The starting design was a 122-residue nanobody modelled against the β-strands of its target, a DUF2188 domain-containing protein from Luteibacter.

Target sequence: MNDAGRPFRIFIFYPGMNERVWRVLLPGGAKHLFPTEGRAVEFALASASSATAGRMRRVEVLKETLSGGWMVLARPAAQ

Starting nanobody: QVQLVESGGGVVQAGGSLRLSCAASGSVDSIVLYAWYRQAPGNVRRLVAAIVNEDGFTNYEDSVRGRFTISRDNAENTVSLQMNSLKPEDTAIYYCNVGTETIIRGGEDNSWGQGTQVTVSS

Here is the predicted structure of the unmutated complex.
Amino acid sequence: MNDAGRPFRIFIFYPGMNERVWRVLLPGGAKHLFPTEGRAVEFALASASSATAGRMRRVEVLKETLSGGWMVLARPAAQ
Amino acid sequence: QVQLVESGGGVVQAGGSLRLSCAASGSVDSIVLYAWYRQAPGNVRRLVAAIVNEDGFTNYEDSVRGRFTISRDNAENTVSLQMNSLKPEDTAIYYCNVGTETIIRGGEDNSWGQGTQVTVSS
Repeated sequence: MNDAGRPFRIFIFYPGMNERVWRVLLPGGAKHLFPTEGRAVEFALASASSATAGRMRRVEVLKETLSGGWMVLARPAAQ
Repeated sequence: QVQLVESGGGVVQAGGSLRLSCAASGSVDSIVLYAWYRQAPGNVRRLVAAIVNEDGFTNYEDSVRGRFTISRDNAENTVSLQMNSLKPEDTAIYYCNVGTETIIRGGEDNSWGQGTQVTVSS
């Protein structure tokens, strides 16, 4: 069943083996690289807030965890 | 919830190919993202490839880019990993994983398969 209200999602990937680069993937496939988790998270949350205010559908931020798998960081404006 | 079953592992010579498959069942409509992870003995488990269910966007670990391809079959709720030009360094247990909408609502991510062994001989 299609859900026309489904959110767009931003993904934050944990660095690979022997890497220190955090990757943020935005809706539409744009990729952004950051040297730290904090900068990646800050960018992702700012992007989500801007997209919500700018008339995009709800945007969620998901982050890969250290042990593998995913967690939700933010749902900016889910009512 | 979602149950995952991996298959396709085995022993192959360096330079060879294998195709891993992961069949998903249960609450499959909740799947947001499929991923393959791997873990060699004495090492941490790390991401190999991921595919976003909604739009098919992919992400690969640099060491496998150009050699491995993740793909999803919507009709069969199956994710696959085509592994070409295999190297001994690719030897590991490969795990299927999904991110789901249940995790998004504060649930724990517990959707892992049992793993399938891939062994690449020199």

Every structure and binding verdict here was computed, and none was measured. Residues are numbered sequentially along each chain, not by an antibody scheme.

The binder's Val32, Leu33, Leu47, Ala50 and Val52 covered an aromatic patch formed by the target's Phe11, Phe13 and Trp70. From CDR3, Glu101 made a salt bridge with target Arg9, and Ile104 lay against target Leu62 and Val72. Framework Tyr37 hydrogen-bonded to target Glu64.

The first mutant combined V28T in CDR1 with I103T in CDR3. Val28 had no lasting contact, and Ile103 only grazed target Trp70, Met71 and Val72. Predicted affinity increased, and this became the running best. Neither threonine made substantial contact, but binder Ile104 gained packing against target Trp70 and a backbone hydrogen bond with Val72, so the loop may have settled better against that strand.

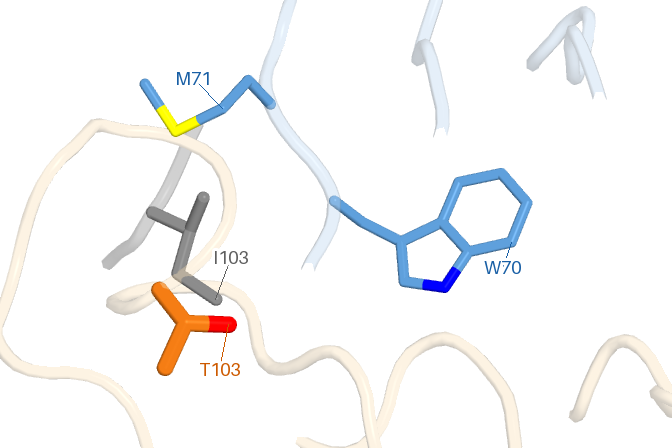
I103T beside target Trp70 and Met71, with the old side chain gray, the new one orange and target residues blue. In every panel, a dashed line is a polar contact in that particular model; the text follows the consensus of the predictions, so the two can differ.

Next came I104W and R105G in CDR3. Ile104 had touched target Leu62, Trp70 and Val72, while Arg105 paired with target Glu60, close to Arg9. The modelled interaction got weaker. Tryptophan merely brushed target Arg75 and glycine held nothing, suggesting a cost from lost packing, the lost salt bridge or both.

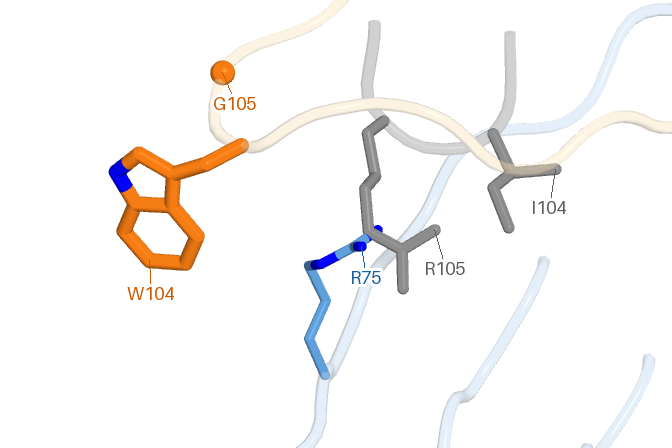
I104W and R105G near target Arg75, with the old binder superimposed on the new pose.

F57A and E101D altered a CDR2 ring resting on target Gly28 and Gly29 and the acidic partner of target Arg9. The pair was predicted to be harmless but no improvement, and was not kept. Ala57 touched target Leu25 and Asp101 preserved the salt bridge, so neither the ring nor the longer acid appeared essential.

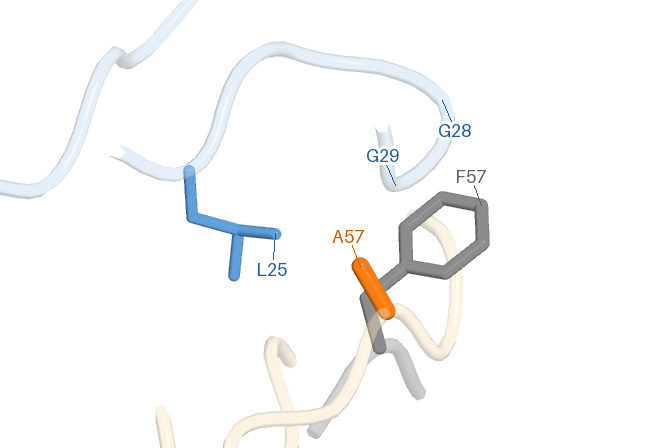
F57A with target Leu25, Gly28 and Gly29.

F57E replaced the same ring, alongside T58E, where the binder's backbone had hydrogen-bonded to target Lys31. Predicted affinity decreased. Glu57 lay against target Leu25 and Gly29, and Glu58 lost the hydrogen bond. A carboxylate may be poorly accommodated on that largely nonpolar surface.

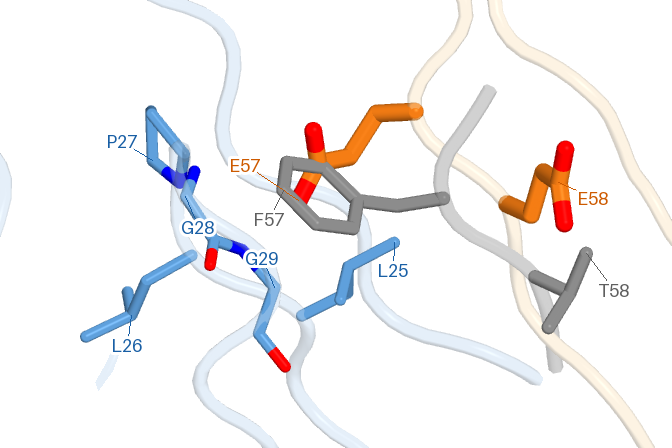
F57E and T58E beside the target segment from Leu25 to Gly29.

L33F in CDR1 and V52L in CDR2 enlarged two residues touching target Phe11, of which Leu33 also reached Trp70. The combination was computed to be unfavorable. Leu52 added target Leu25, but Phe33 lost Phe11 and binder Ile104 lost target Val72, as though the extra bulk had shifted the nanobody.

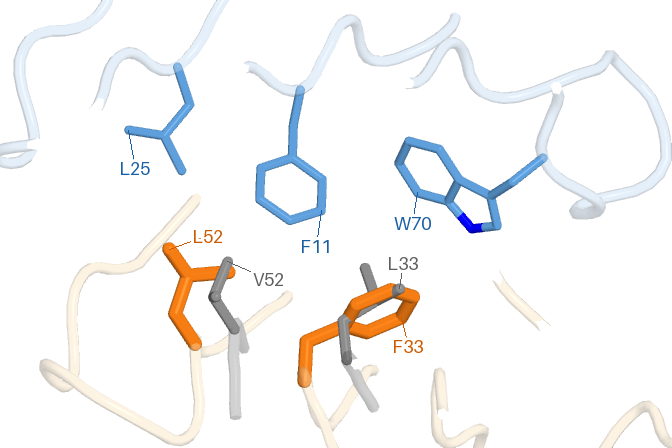
L33F and V52L with target Phe11, Leu25 and Trp70.

Another mutant paired L33A with I104F, shortening the leucine on target Phe11 and Trp70 and enlarging the isoleucine on Leu62, Trp70 and Val72. Predicted affinity decreased sharply. The nanobody could not be placed reliably, so no new contacts could be trusted. Disturbing two hydrophobic anchors together may have been too much.

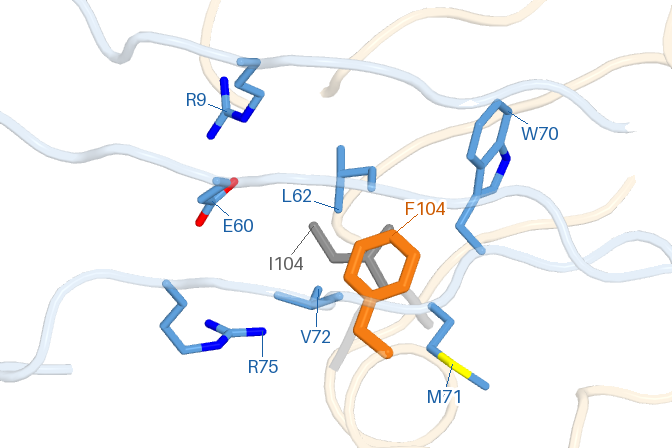
I104F among target Arg9, Leu62, Trp70 and Val72.

V32P changed a CDR1 residue lying on target Arg9 and Phe11, and G106E a CDR3 residue without a stable partner. Together they were predicted to be harmful. Pro32 added target Leu62 and Glu106 stayed free, while binder Ile104 lost Leu62 and its backbone bond to target Val72. Proline may have encroached on the isoleucine's site.

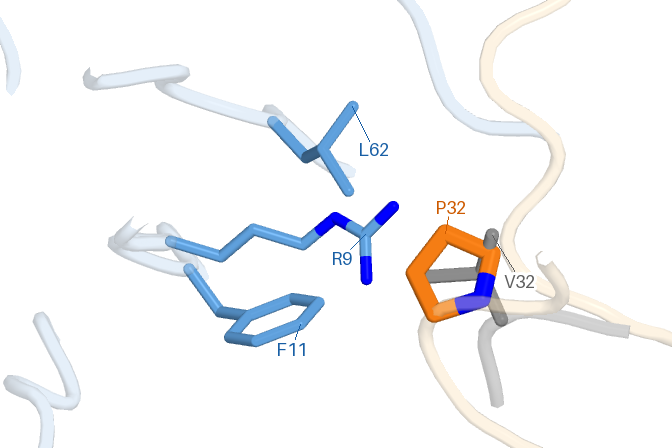
V32P with target Arg9, Phe11 and Leu62.

G99L and T102D replaced two CDR3 residues that had made no persistent contact. The modelled interaction got stronger, and this mutant, retaining both earlier threonines, became the running best. Leu99 now lay against target Phe11 and Trp70, and binder Leu33 also reached target Phe13, whereas Asp102 remained unengaged. Leucine probably filled a gap over the aromatic patch, although it was not tested alone.

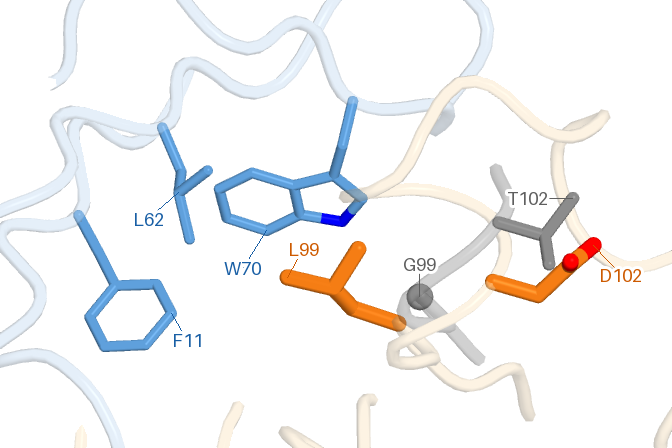
G99L and T102D with target Phe11, Leu62 and Trp70.

On this new background, V32W and T58D changed the valine on target Arg9 and Phe11 and the threonine bonded to target Lys31. The result was computed to be strongly unfavorable. Trp32 left Phe11 for target Glu60 and Leu62, and Asp58 scarcely reached Lys31. The indole was perhaps too large for the valine's place.

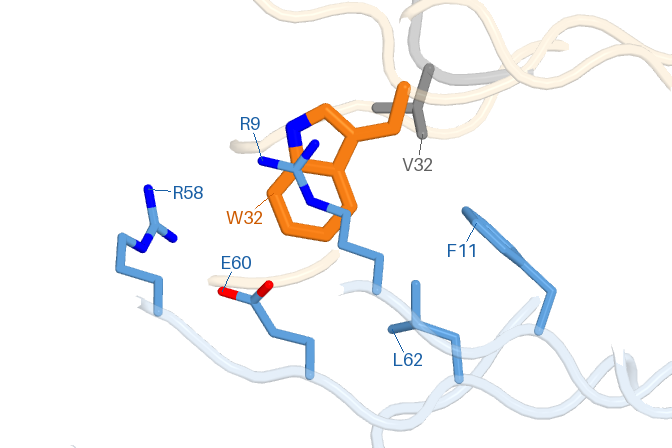
V32W among target Arg9, Phe11, Glu60 and Leu62.

L33W and A50V added bulk where Leu33 touched target Phe11, Phe13 and Trp70, and Ala50 touched Phe13. Predicted affinity decreased greatly. Val50 kept its contact, but Trp33 lost Phe13 and binder Tyr37 came away from target Gly68, consistent with crowding that pried the surfaces apart.

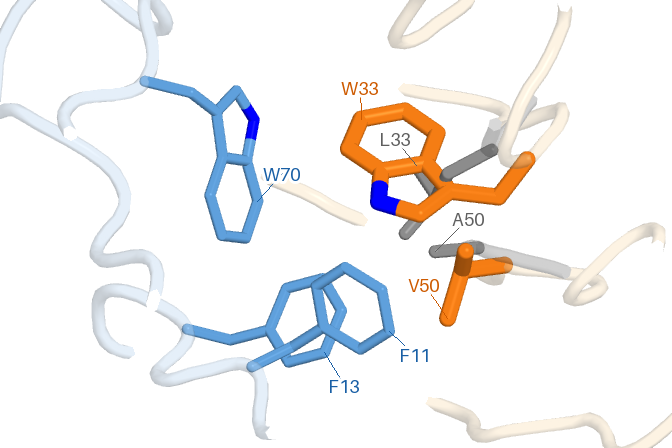
L33W and A50V over target Phe11, Phe13 and Trp70.

In CDR1, D29F replaced a residue with no regular partner, and L33I swapped the leucine on the aromatic patch for its isomer. The modelled interaction weakened. Phe29 found no partner either, Ile33 missed target Phe13, and binder Asp109 lost its bond to target Trp70. Side-chain shape therefore seemed to matter as well as size.

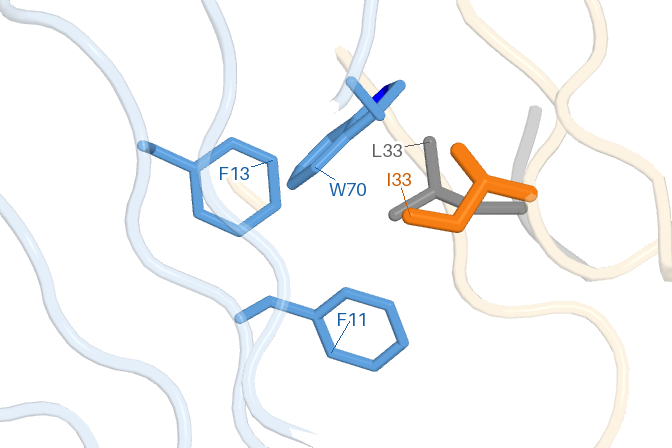
L33I with target Phe11, Phe13 and Trp70.

L33F returned with F57W, changing that same leucine and the ring on target Leu25, Gly28 and Gly29. This pairing was predicted to be very harmful. Phe33 lost target Phe13, Trp57 lost Leu25, and framework Arg46 released target Leu66. The larger side chains apparently fitted less closely.

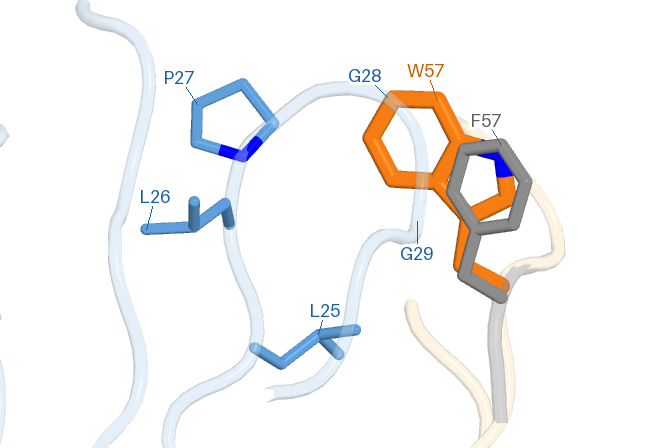
F57W along the target segment from Leu25 to Gly29.

L99G and D109A trimmed CDR3, where Leu99 covered target Phe11 and Trp70, and Asp109 touched target Gly69 and hydrogen-bonded to the Trp70 backbone. Predicted affinity decreased. Neither new residue held the target, and binder Leu33 lost target Phe11 and Phe13. This supported a packing role for Leu99, though the loss of Asp109 could also have contributed.

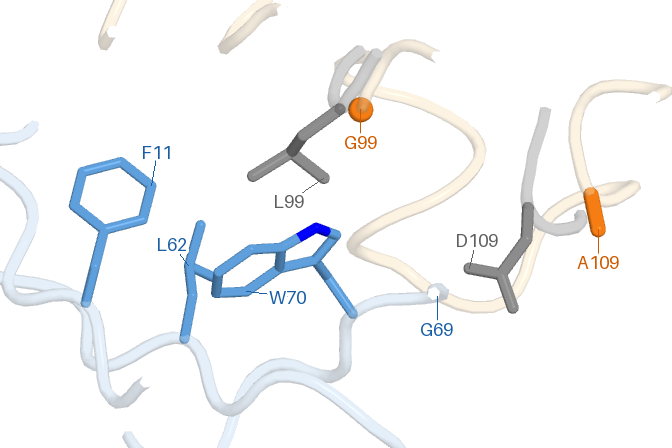
L99G and D109A with target Phe11, Gly69 and Trp70.

V32F and L99Y put rings where valine had met target Arg9 and Phe11, and leucine Phe11 and Trp70. The change was computed to be unfavorable. Phe32 added target Leu62, while Tyr99 hydrogen-bonded to the backbone of target Gly68 but lost Phe11. The additions seemingly did not repay poorer coverage of the aromatic patch.

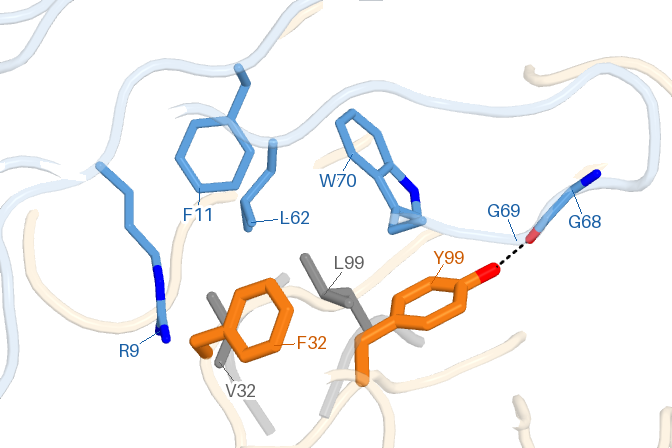
V32F and L99Y with target Phe11, Leu62, Gly68 and Trp70.

V32W and L99F replaced the same two neighbors of target Phe11. The modelled interaction got much weaker. Trp32 spread over target Phe11, Leu62 and Trp70, Phe99 retained only Trp70, and binder Leu33 lost both target phenylalanines. The rings may have competed for space that the smaller side chains had shared.

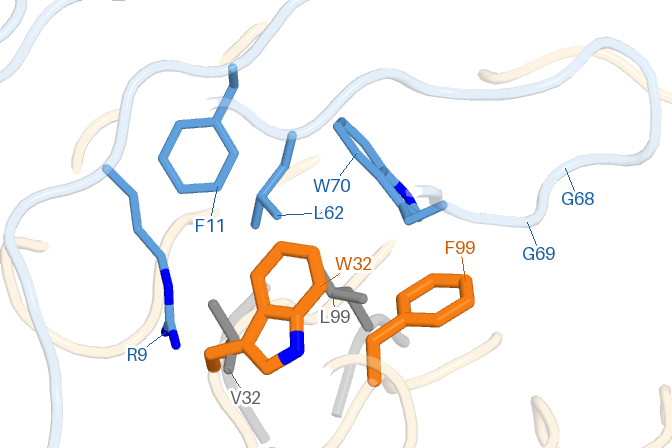
V32W and L99F with target Phe11, Leu62 and Trp70.

L33Y and F57T altered the leucine spanning the aromatic patch and the ring on target Leu25, Gly28 and Gly29. A large decrease in predicted affinity followed. Tyr33 hydrogen-bonded to target Trp70 but lost Phe13, while Thr57 kept Leu25 and Gly29. Since alanine had earlier been tolerated at binder position 57, tyrosine was the likelier cause.

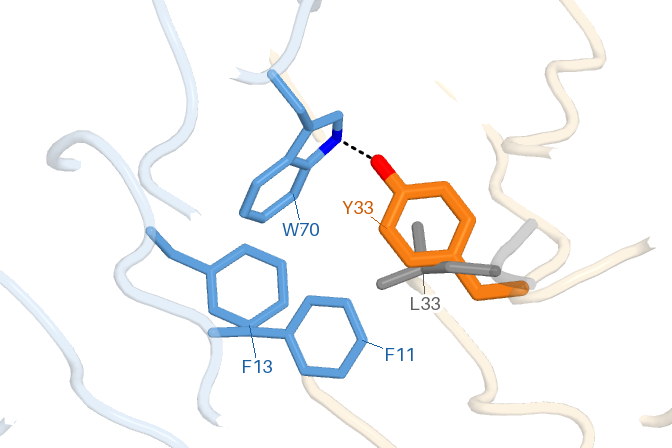
L33Y with target Phe11, Phe13 and Trp70.

The best design overall carried V28T, I103T, G99L and T102D. Its predicted affinity was far above that of the start, and its interface was modelled with confidence.

Final nanobody: QVQLVESGGGVVQAGGSLRLSCAASGSTDSIVLYAWYRQAPGNVRRLVAAIVNEDGFTNYEDSVRGRFTISRDNAENTVSLQMNSLKPEDTAIYYCNVLTEDTIRGGEDNSWGQGTQVTVSS

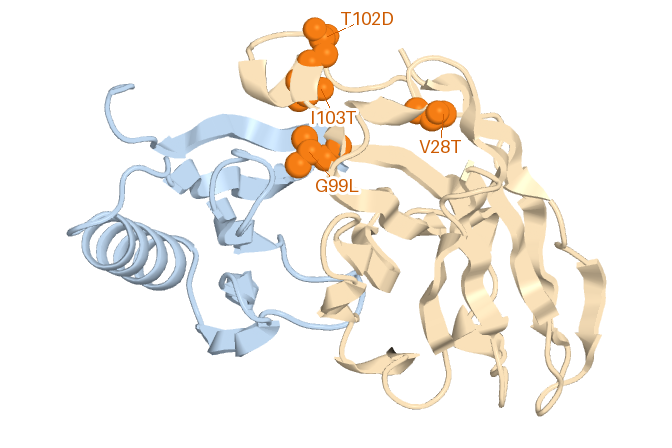
The final complex, with the target pale blue, the binder pale orange and the replaced side chains as orange spheres.

For this target, the predictions favor aliphatic side chains of moderate size over its Phe11, Phe13 and Trp70: valine at binder position 32 and leucines at 33 and 99. Around that core they favor keeping binder Ile104 against target Leu62 and Val72, an acid at 101 opposite target Arg9, and the hydrogen bonds of binder Tyr37, Asp109 and the Thr58 backbone. Position 57 appears to accept phenylalanine or alanine.

The predictions disfavor aromatic rings at binder positions 32, 33, 99 and 104, proline at 32, alanine or isoleucine at 33, and acids at 57 and 58. Because all replacements came in pairs, each single-position preference remains an inference.